# Designing a minibinder against cytochrome c

The target is cytochrome c from Gammaproteobacteria: MKTVMNSLMGLACVAMMSSPVWAGGDADAGKAKSQACASCHGADGNSPSPQFPNLAGQQRSYLLHALKAYKSGDRKNPLMAGMVAALTEEDMENLAAYFSAQSGLRDTASD

The starting design is a minibinder of 64 residues: MSEVEKRIAKRAKEVFEEEAKEGKLLTNKSVERVLKDLGLSEKYYMMAENALDKLEHEYYRKNR

Predicted complex (target, then binder):
Amino acid sequence: MKTVMNSLMGLACVAMMSSPVWAGGDADAGKAKSQACASCHGADGNSPSPQFPNLAGQQRSYLLHALKAYKSGDRKNPLMAGMVAALTEEDMENLAAYFSAQSGLRDTASD
Amino acid sequence: MSEVEKRIAKRAKEVFEEEAKEGKLLTNKSVERVLKDLGLSEKYYMMAENALDKLEHEYYRKNR
Repeated sequence: MKTVMNSLMGLACVAMMSSPVWAGGDADAGKAKSQACASCHGADGNSPSPQFPNLAGQQRSYLLHALKAYKSGDRKNPLMAGMVAALTEEDMENLAAYFSAQSGLRDTASD
Repeated sequence: MSEVEKRIAKRAKEVFEEEAKEGKLLTNKSVERVLKDLGLSEKYYMMAENALDKLEHEYYRKNR
């Protein structure tokens, strides 16, 4: 009798640990949305061109701030404004989570 | 790199460093300042914006 109750409590803990809700965005959802960004910034945020900034390993809060600034018009850039026009707040949070989690090719730190 | 592009890159670095020291994030005013200081028209807006944007992105990536 008591053993069954303990199993139910354990199951609840596992469910909570596997929750899909992440504070500050969902990186997997961000990856799925990132395809449109890849031509300029690279699929993993390592830009193939010096014209476009690397997003890989950038601070999540900075990425989110920059996306919002382009969407609001505080920063004018016709390319980025077009890219963010259809993005929701959730999309921007998810993209920020994805790119911030990537490793930068020009980072010297982790190795 | 053209002479205008070199001038923009140099001034953008100076403006970025000054504004970052004051804790300011990049805005349209930062770009307008670069252009105004160099006497350049709005057709160079995106060249100046790209220069400032790249500086700011690298700064915050390195200071993560």

All structures and outcomes here come from computed predictions, not from measurements.

## 1. Tyr60Gln

If you tried Tyr60Gln in the starting binder, what would you expect for binding?

A large predicted decline. In the parent, the best design so far, Tyr60 sits on helix 3 with its ring against the target's Tyr62 and its backbone hydrogen-bonded to the target's Gln59. The variant has no reliable bound structure. Glutamine could still offer the backbone bond, so the likelier loss is the broad aromatic surface. The starting design remains the parent.

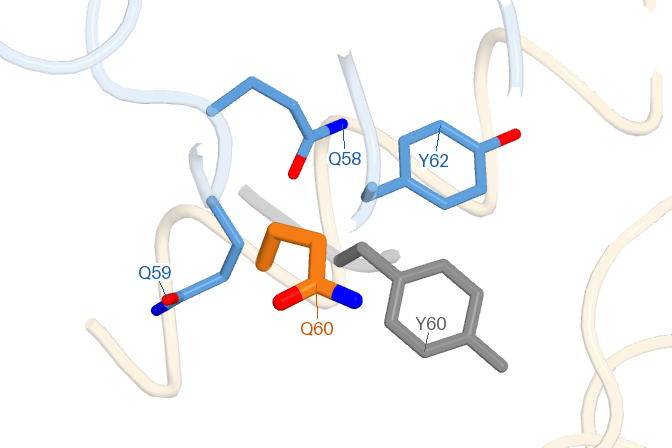
Tyr60Gln near target residues Gln58, Gln59 and Tyr62, with the old side chain in gray, the new one in orange and the target's residues in blue. These views use one predicted model apiece and draw its polar contacts as dashes; only those that persist from model to model count as bonds in the text.

## 2. Asn28Pro

Which way, if either, does predicted binding move with Asn28Pro?

Sharply downward. Asn28, on the binder's helix 2, hydrogen-bonds to the backbone of the target's Gly73, Asp74 and Lys76, pairs its own backbone with that of Asp74, and rests against Arg75. With proline, the model cannot place the binder dependably. Proline has neither a side-chain amide nor a backbone NH, so it probably cannot hold this target loop. The mutation is dropped.

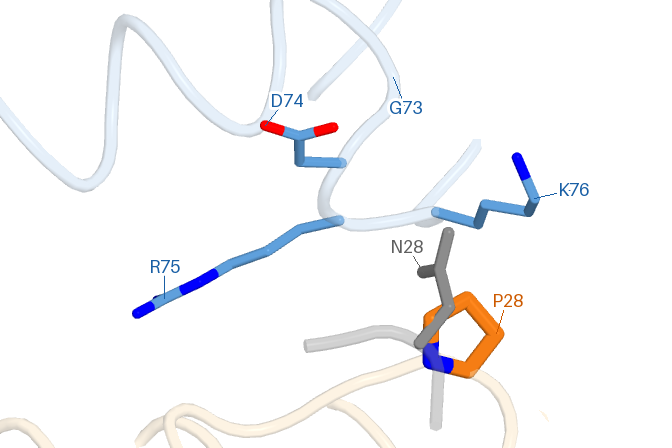
Asn28Pro beside the target's Gly73, Asp74, Arg75 and Lys76.

## 3. Asp53Glu and Tyr60Leu

Do Asp53Glu and Tyr60Leu together make the binder less effective in the model?

Yes, far less effective. The parent's Asp53, on helix 3, forms a hydrogen bond with the target's Tyr70 and a salt bridge with its Arg75. Glutamate keeps the charge but carries it farther out, while leucine at 60 offers no ring to the target's Tyr62. No trustworthy complex emerges, and either mutation could be responsible. Neither is kept.

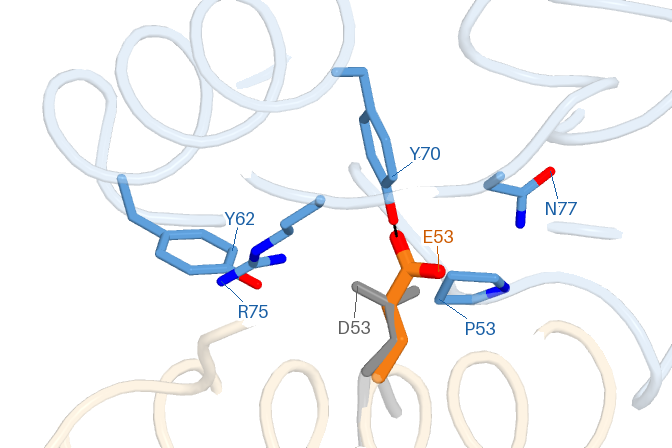
Asp53Glu with the target's Tyr62, Tyr70, Arg75 and Asn77.

## 4. Asn28Gly

Would the Asn28Gly variant be preferred over the parent?

No, the parent is predicted to bind better, though the gap is smaller than with proline. Glycine has a backbone NH but no side chain to reach the target's Gly73 to Lys76 loop, and its flexibility may loosen helix 2. The binding arrangement is again uncertain. Both results suggest that the asparagine side chain itself matters, and Asn28 stays.

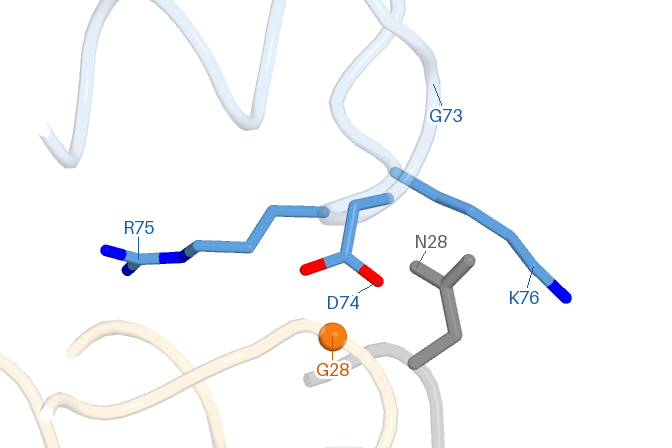
Asn28Gly next to the target loop of Gly73, Asp74, Arg75 and Lys76.

## 5. Leu25Phe and Tyr45Trp

What would you anticipate from combining Leu25Phe with Tyr45Trp?

A predicted improvement. In a binder loop, Leu25 touches the target's His65, whereas Phe25 reaches both His65 and Tyr62. On helix 3, Trp45 keeps the contact that tyrosine makes with the target's Lys76 and adds a hydrogen bond to its backbone, presumably through the indole NH. The binder's Glu49 also settles against the target's Asn77. The larger side chains seem to fill out the interface, although their separate contributions are unknown. This variant becomes the parent.

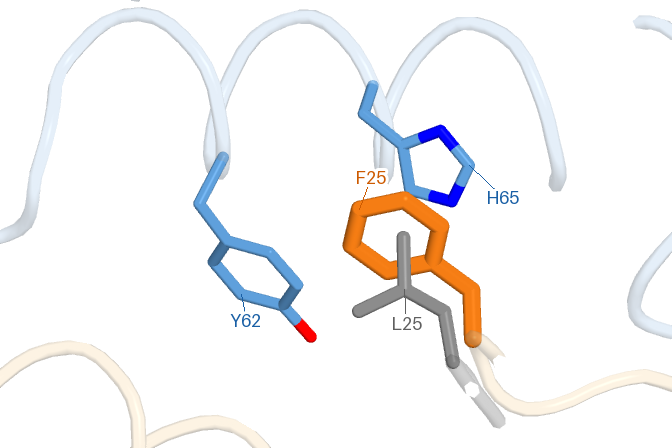
Leu25Phe beside the target's Tyr62 and His65.

## 6. Glu49Gln

In which direction, if any, does Glu49Gln shift the computed binding?

Steeply downward. Glu49, on the binder's helix 3, hydrogen-bonds to the target's Tyr70 and Asn77 and forms a salt bridge with Arg75. Gln49 still leans on Asn77 but makes none of those polar links. The binder's Leu26 also loses Arg75, and a new bond from its Arg61 to the backbone of the target's Leu105 does not compensate. Since glutamine is nearly the same shape, the negative charge is probably what this site needs. Glu49 is retained.

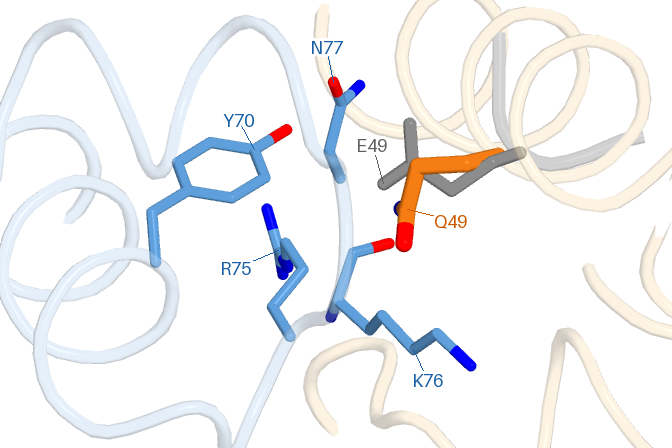
Glu49Gln among the target's Tyr70, Arg75, Lys76 and Asn77.

## 7. Glu56Leu and Asn63Val

Is the binder predicted to be less effective with Glu56Leu and Asn63Val?

Yes, by a wide margin. Both positions are on helix 3. Glu56 lies against the target's Tyr62, hydrogen-bonds to it and forms a salt bridge with the target's Arg75; leucine keeps only the nonpolar contact. Asn63 merely grazes the target's Gln59, and valine makes no lasting contact.

The binder's Asp53 picks up a hydrogen bond to Tyr62, but its Phe25 leaves the target's Tyr62 and His65, and its Asn28 loses the backbone pairing with the target's Asp74. Losing the acid at 56 is the likelier cause, though this pair cannot establish that. The parent stands.

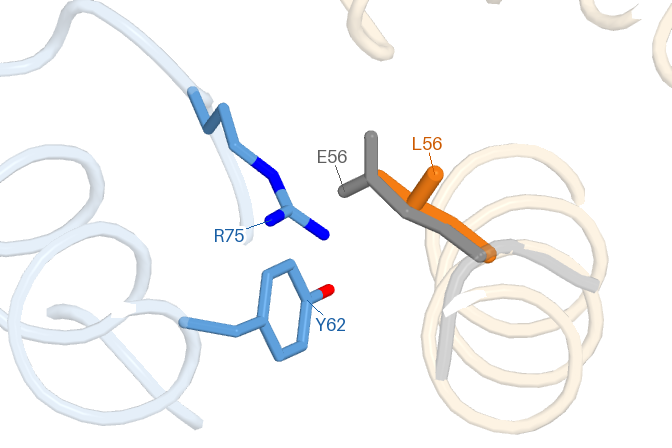
Glu56Leu with the target's Tyr62 and Arg75.

## 8. Phe25Gly and His57Arg

Would a variant with Phe25Gly and His57Arg be favored over the parent?

No, the parent is expected to bind much better. Glycine removes the binder ring that meets the target's Tyr62 and His65. His57, on the binder's helix 3, nestles against the target's Pro53 and Tyr62, with a backbone hydrogen bond to Gln58, and a long, charged arginine may fit that spot poorly. The model finds no convincing complex, so the blame cannot be divided. Both mutations are discarded.

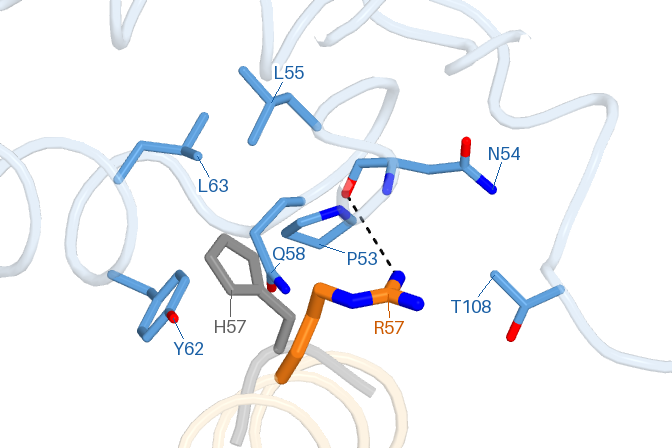
His57Arg near the target's Pro53, Gln58 and Tyr62.

## 9. Trp45Met and Asp53Ser

If you introduced Trp45Met and Asp53Ser, what outcome would you expect?

A predicted decline. The binder's Met45 still touches the target's Lys76 but cannot make tryptophan's hydrogen bond to its backbone. Ser53 preserves the bond to the target's Tyr70 yet, being neutral, gives up the salt bridge with Arg75. The binder's Arg64 gains a contact with the target's Gly57. Each mutation removes a polar interaction, and either loss could explain the result. The parent is unchanged.

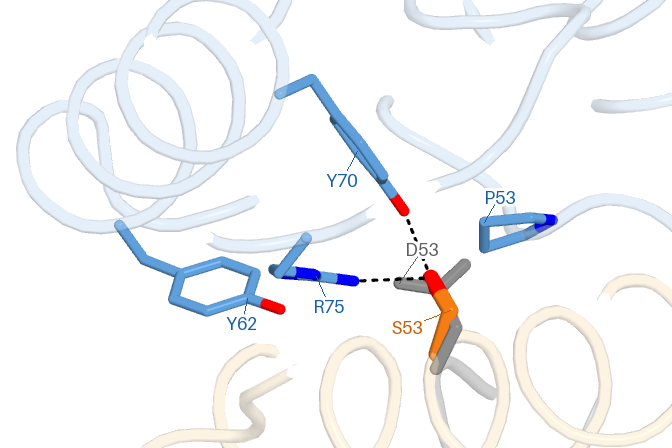
Asp53Ser with the target's Pro53, Tyr62, Tyr70 and Arg75.

## 10. Glu56Asn

For the Glu56Asn variant, what is the direction of any predicted change in binding?

Far downward. The binder's shorter, neutral Asn56 stays against the target's Tyr62 but loses both the hydrogen bond to it and the salt bridge with Arg75. The binder's Met46 slips off the target's Asn77 and Pro78, and its Glu49 fits less closely against Asn77.

New contacts do not make up for this: the binder's Leu26 and Asp53 engage the target's Tyr62, and its Glu42 pairs with the target's Lys76. This single mutation suggests that position 56 needs glutamate's charge, its reach or both. Glu56 stays.

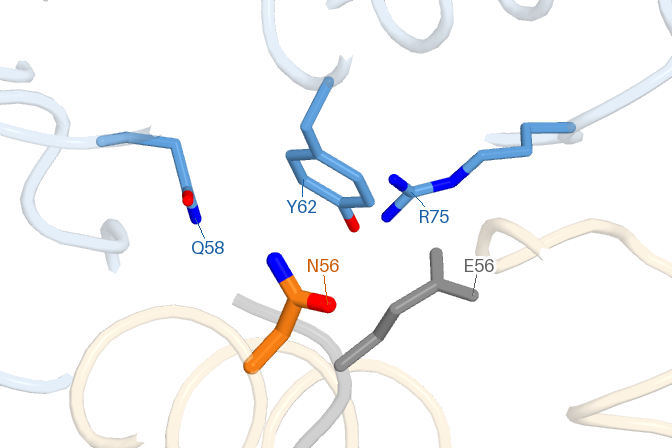
Glu56Asn near the target's Gln58, Tyr62 and Arg75.

## 11. Asn28Gln and Asn63His

Do Asn28Gln and Asn63His weaken the modelled binding?

Yes, greatly, and no dependable bound structure remains. Glutamine has the same amide as the binder's Asn28, but its extra carbon may carry that group out of register with the backbone of the target's Gly73, Asp74 and Lys76. The binder's Asn63 only brushes the target's Gln59, so position 28 is the stronger suspect, although histidine's effect is not isolated. Neither mutation is carried forward.

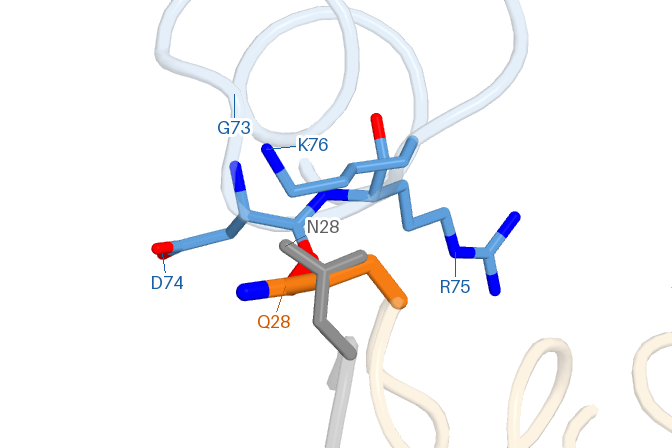
Asn28Gln beside the target's Gly73, Asp74, Arg75 and Lys76.

## 12. Tyr60Lys

Would Tyr60Lys be preferred over the parent for engaging the target?

No, the parent is predicted to bind far better. Lysine puts a flexible, charged chain where the binder's ring meets the target's Tyr62, and the variant cannot be placed with any certainty. Glutamine, leucine (in a pair) and lysine differ widely in chemistry, but all lack a ring, which points to an aromatic preference. Tyr60 is kept.

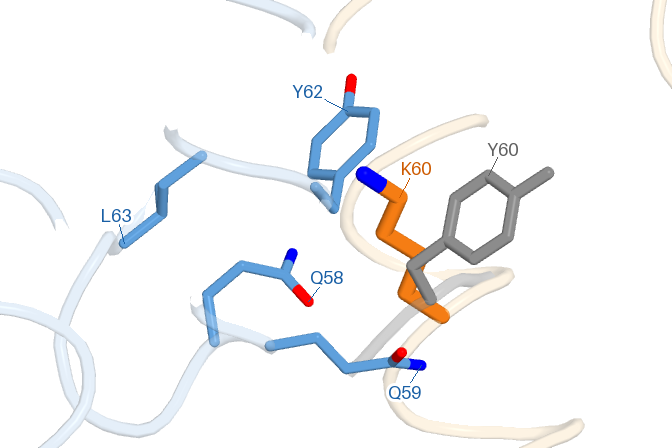
Tyr60Lys, laid onto the parent's pose, near the target's Gln58, Gln59, Tyr62 and Leu63.

## 13. Leu26Asn and Glu56Asp

What would you expect if the binder carried Leu26Asn and Glu56Asp?

A large predicted decline, with no credible complex. In the parent, the loop residue Leu26 lies against the target's Arg75, and asparagine makes that surface polar. Aspartate at binder position 56 keeps the charge but may be too short to span the target's Tyr62 and Arg75. That would agree with the other mutations at 56, but the change at 26 could be equally responsible. The parent stays.

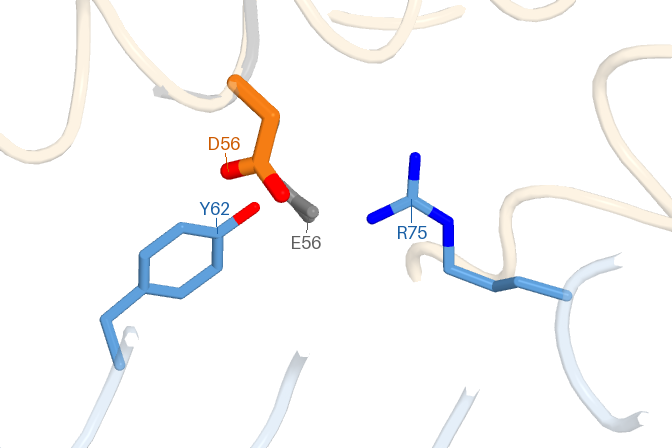
Glu56Asp, laid onto the parent's pose, with the target's Tyr62 and Arg75.

## 14. Arg61His

Does Arg61His move predicted binding up, down or neither?

Upward. Arg61, late in the binder's helix 3, hydrogen-bonds to the backbone of the target's Ala56, rests against Gln58 and forms a salt bridge with Asp107. His61 keeps only the bond from its own backbone to Gln58 and trades the salt bridge for a hydrogen bond to Asp107. The binder's Phe25 also loses touch with the target's Tyr62. These contacts do not explain the gain, though they suggest that the salt bridge is dispensable. This variant is the new parent.

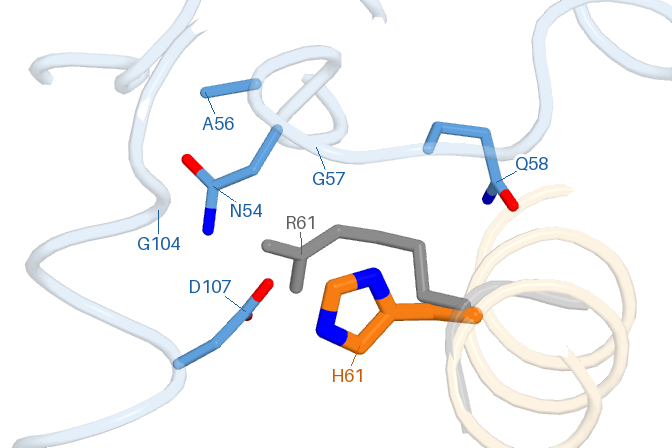
Arg61His near the target's Ala56, Gly57, Gln58 and Asp107.

## 15. Asn50Met and His61Phe

Do Asn50Met and His61Phe leave the binder less effective in the model?

No, more effective. On the binder's helix 3, Asn50 hardly reaches the target's Asn77, whereas Met50 lies against the target's Gln51 and Phe52. The binder's Phe61 gives up the hydrogen bond to the target's Asp107, keeps its backbone bond to Gln58, and fits against Gly57 and Gln58. Added nonpolar contact plausibly accounts for the gain, but neither mutation can be credited alone. Both pass into the new parent.

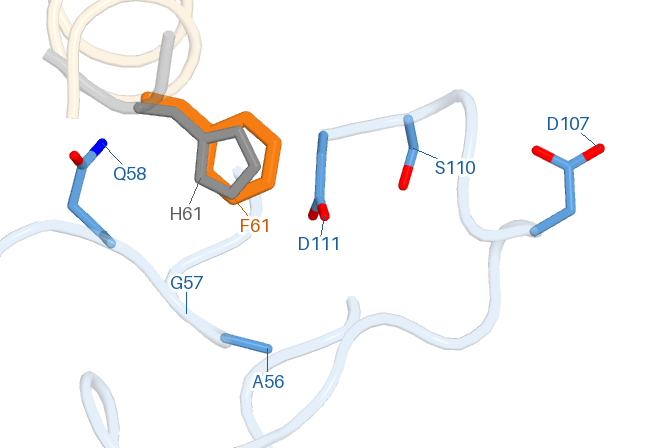
His61Phe with the target's Ala56, Gly57, Gln58 and Asp107.

## 16. Phe25Pro and His57Asp

Would you choose a variant with Phe25Pro and His57Asp over the parent?

No, the parent's computed binding is far better. Proline removes the binder ring that touches the target's His65 and constrains the loop. Aspartate replaces the binder's His57 ring with a small charged group beside the target's Pro53 and Tyr62. The bound arrangement is unresolved. As in variant 8, both rings go at once, so at least one probably matters, but which is unclear. The parent is retained.

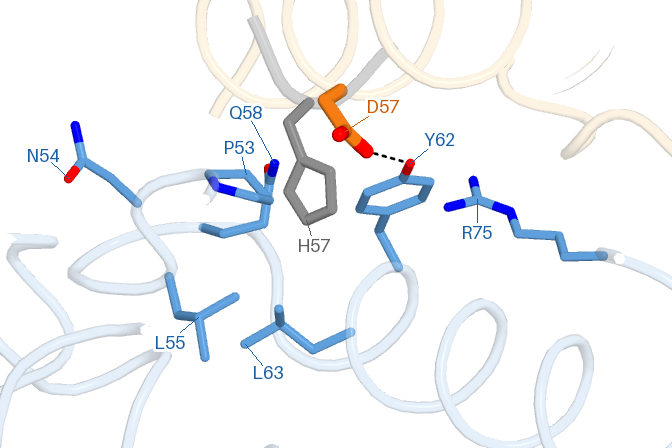
His57Asp near the target's Pro53, Gln58, Tyr62 and Arg75.

## 17. Ser30Asp and Lys54Arg

If you tried Ser30Asp with Lys54Arg, what would you anticipate?

Essentially no predicted change. Position 30, on the binder's helix 2, makes no lasting target contact as either serine or aspartate. On helix 3, Lys54 hydrogen-bonds to the backbone of the target's Pro50, while Arg54 bonds to the backbone of neighboring Gln51 and rests against that residue. One long, basic side chain appears to stand in for the other. The parent stays.

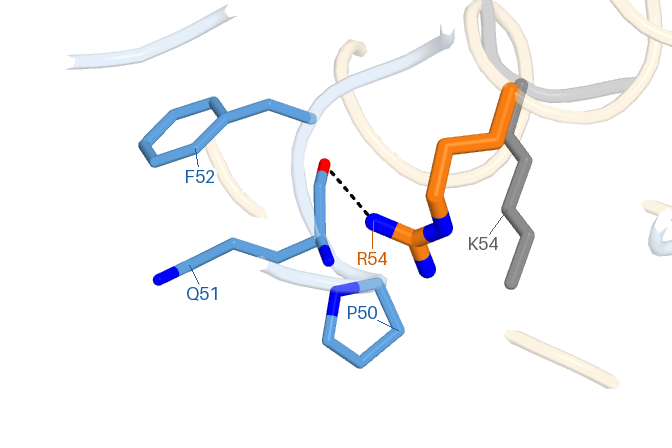
Lys54Arg beside the target's Pro50, Gln51 and Phe52.

## 18. Glu19Ala and Lys54Arg

Which way, if either, do Glu19Ala and Lys54Arg take the modelled binding?

Neither way to any real extent. Position 19, on the binder's helix 1, has no stable target contact before or after. This time the binder's Arg54 touches the target's Gln51 without a hydrogen bond, and its Leu26 loses contact with the target's Arg75. Neither that contact nor a hydrogen bond from position 54 seems essential here. The mutations are not adopted.

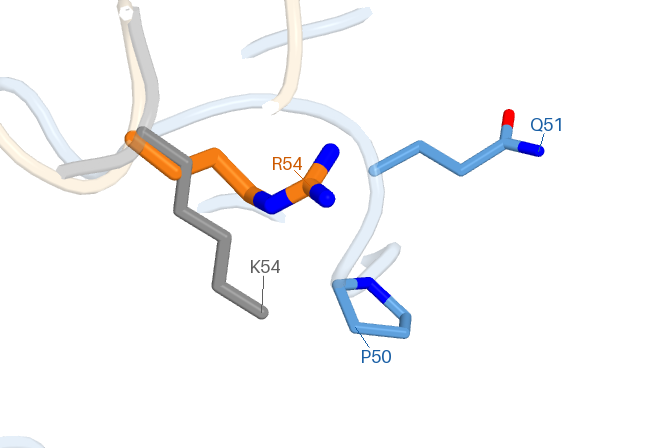
Lys54Arg with the target's Pro50 and Gln51.

## The best design

The best design overall is variant 15: MSEVEKRIAKRAKEVFEEEAKEGKFLTNKSVERVLKDLGLSEKYWMMAEMALDKLEHEYYFKNR

It differs from the start by Leu25Phe, Tyr45Trp, Asn50Met and Arg61Phe. It is predicted to bind far better than the starting design, and its interface is modelled with confidence.

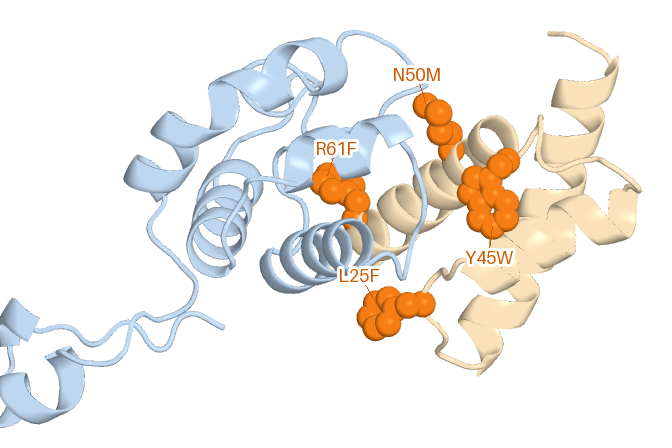
The whole final complex, with the target in pale blue, the binder in pale orange and the side chains that differ from the start as orange spheres.

## What this target wants from a binder

The predictions favor acidic side chains around the target's Arg75. The binder's Glu49, Asp53 and Glu56 each form a salt bridge with it while hydrogen-bonding to a target tyrosine, Tyr70 for the first two and Tyr62 for the last. Single mutations support glutamate at 49 and 56; the evidence for aspartate at 53 comes from pairs. The models also favor the binder's Asn28 against the backbone of the target's Gly73 to Lys76 loop, and its Tyr60 against the target's Tyr62.

Around these anchors, they favor rings and nonpolar bulk: Phe25 by the target's His65, Trp45 by Lys76, Met50 by Gln51 and Phe52, His57 by Pro53 and Tyr62, and Phe61 by Gly57 and Gln58. Each of these binder residues is supported only by paired mutations. Binder position 54 accepts lysine or arginine, and the mutations tried at 19 and 30 appear neutral.

The predictions weigh against neutralizing the acids, replacing Asn28 or removing the ring at 60. Even conservative changes of length at 28, 53 and 56 appear only in variants with much weaker predicted binding, though always alongside a second mutation.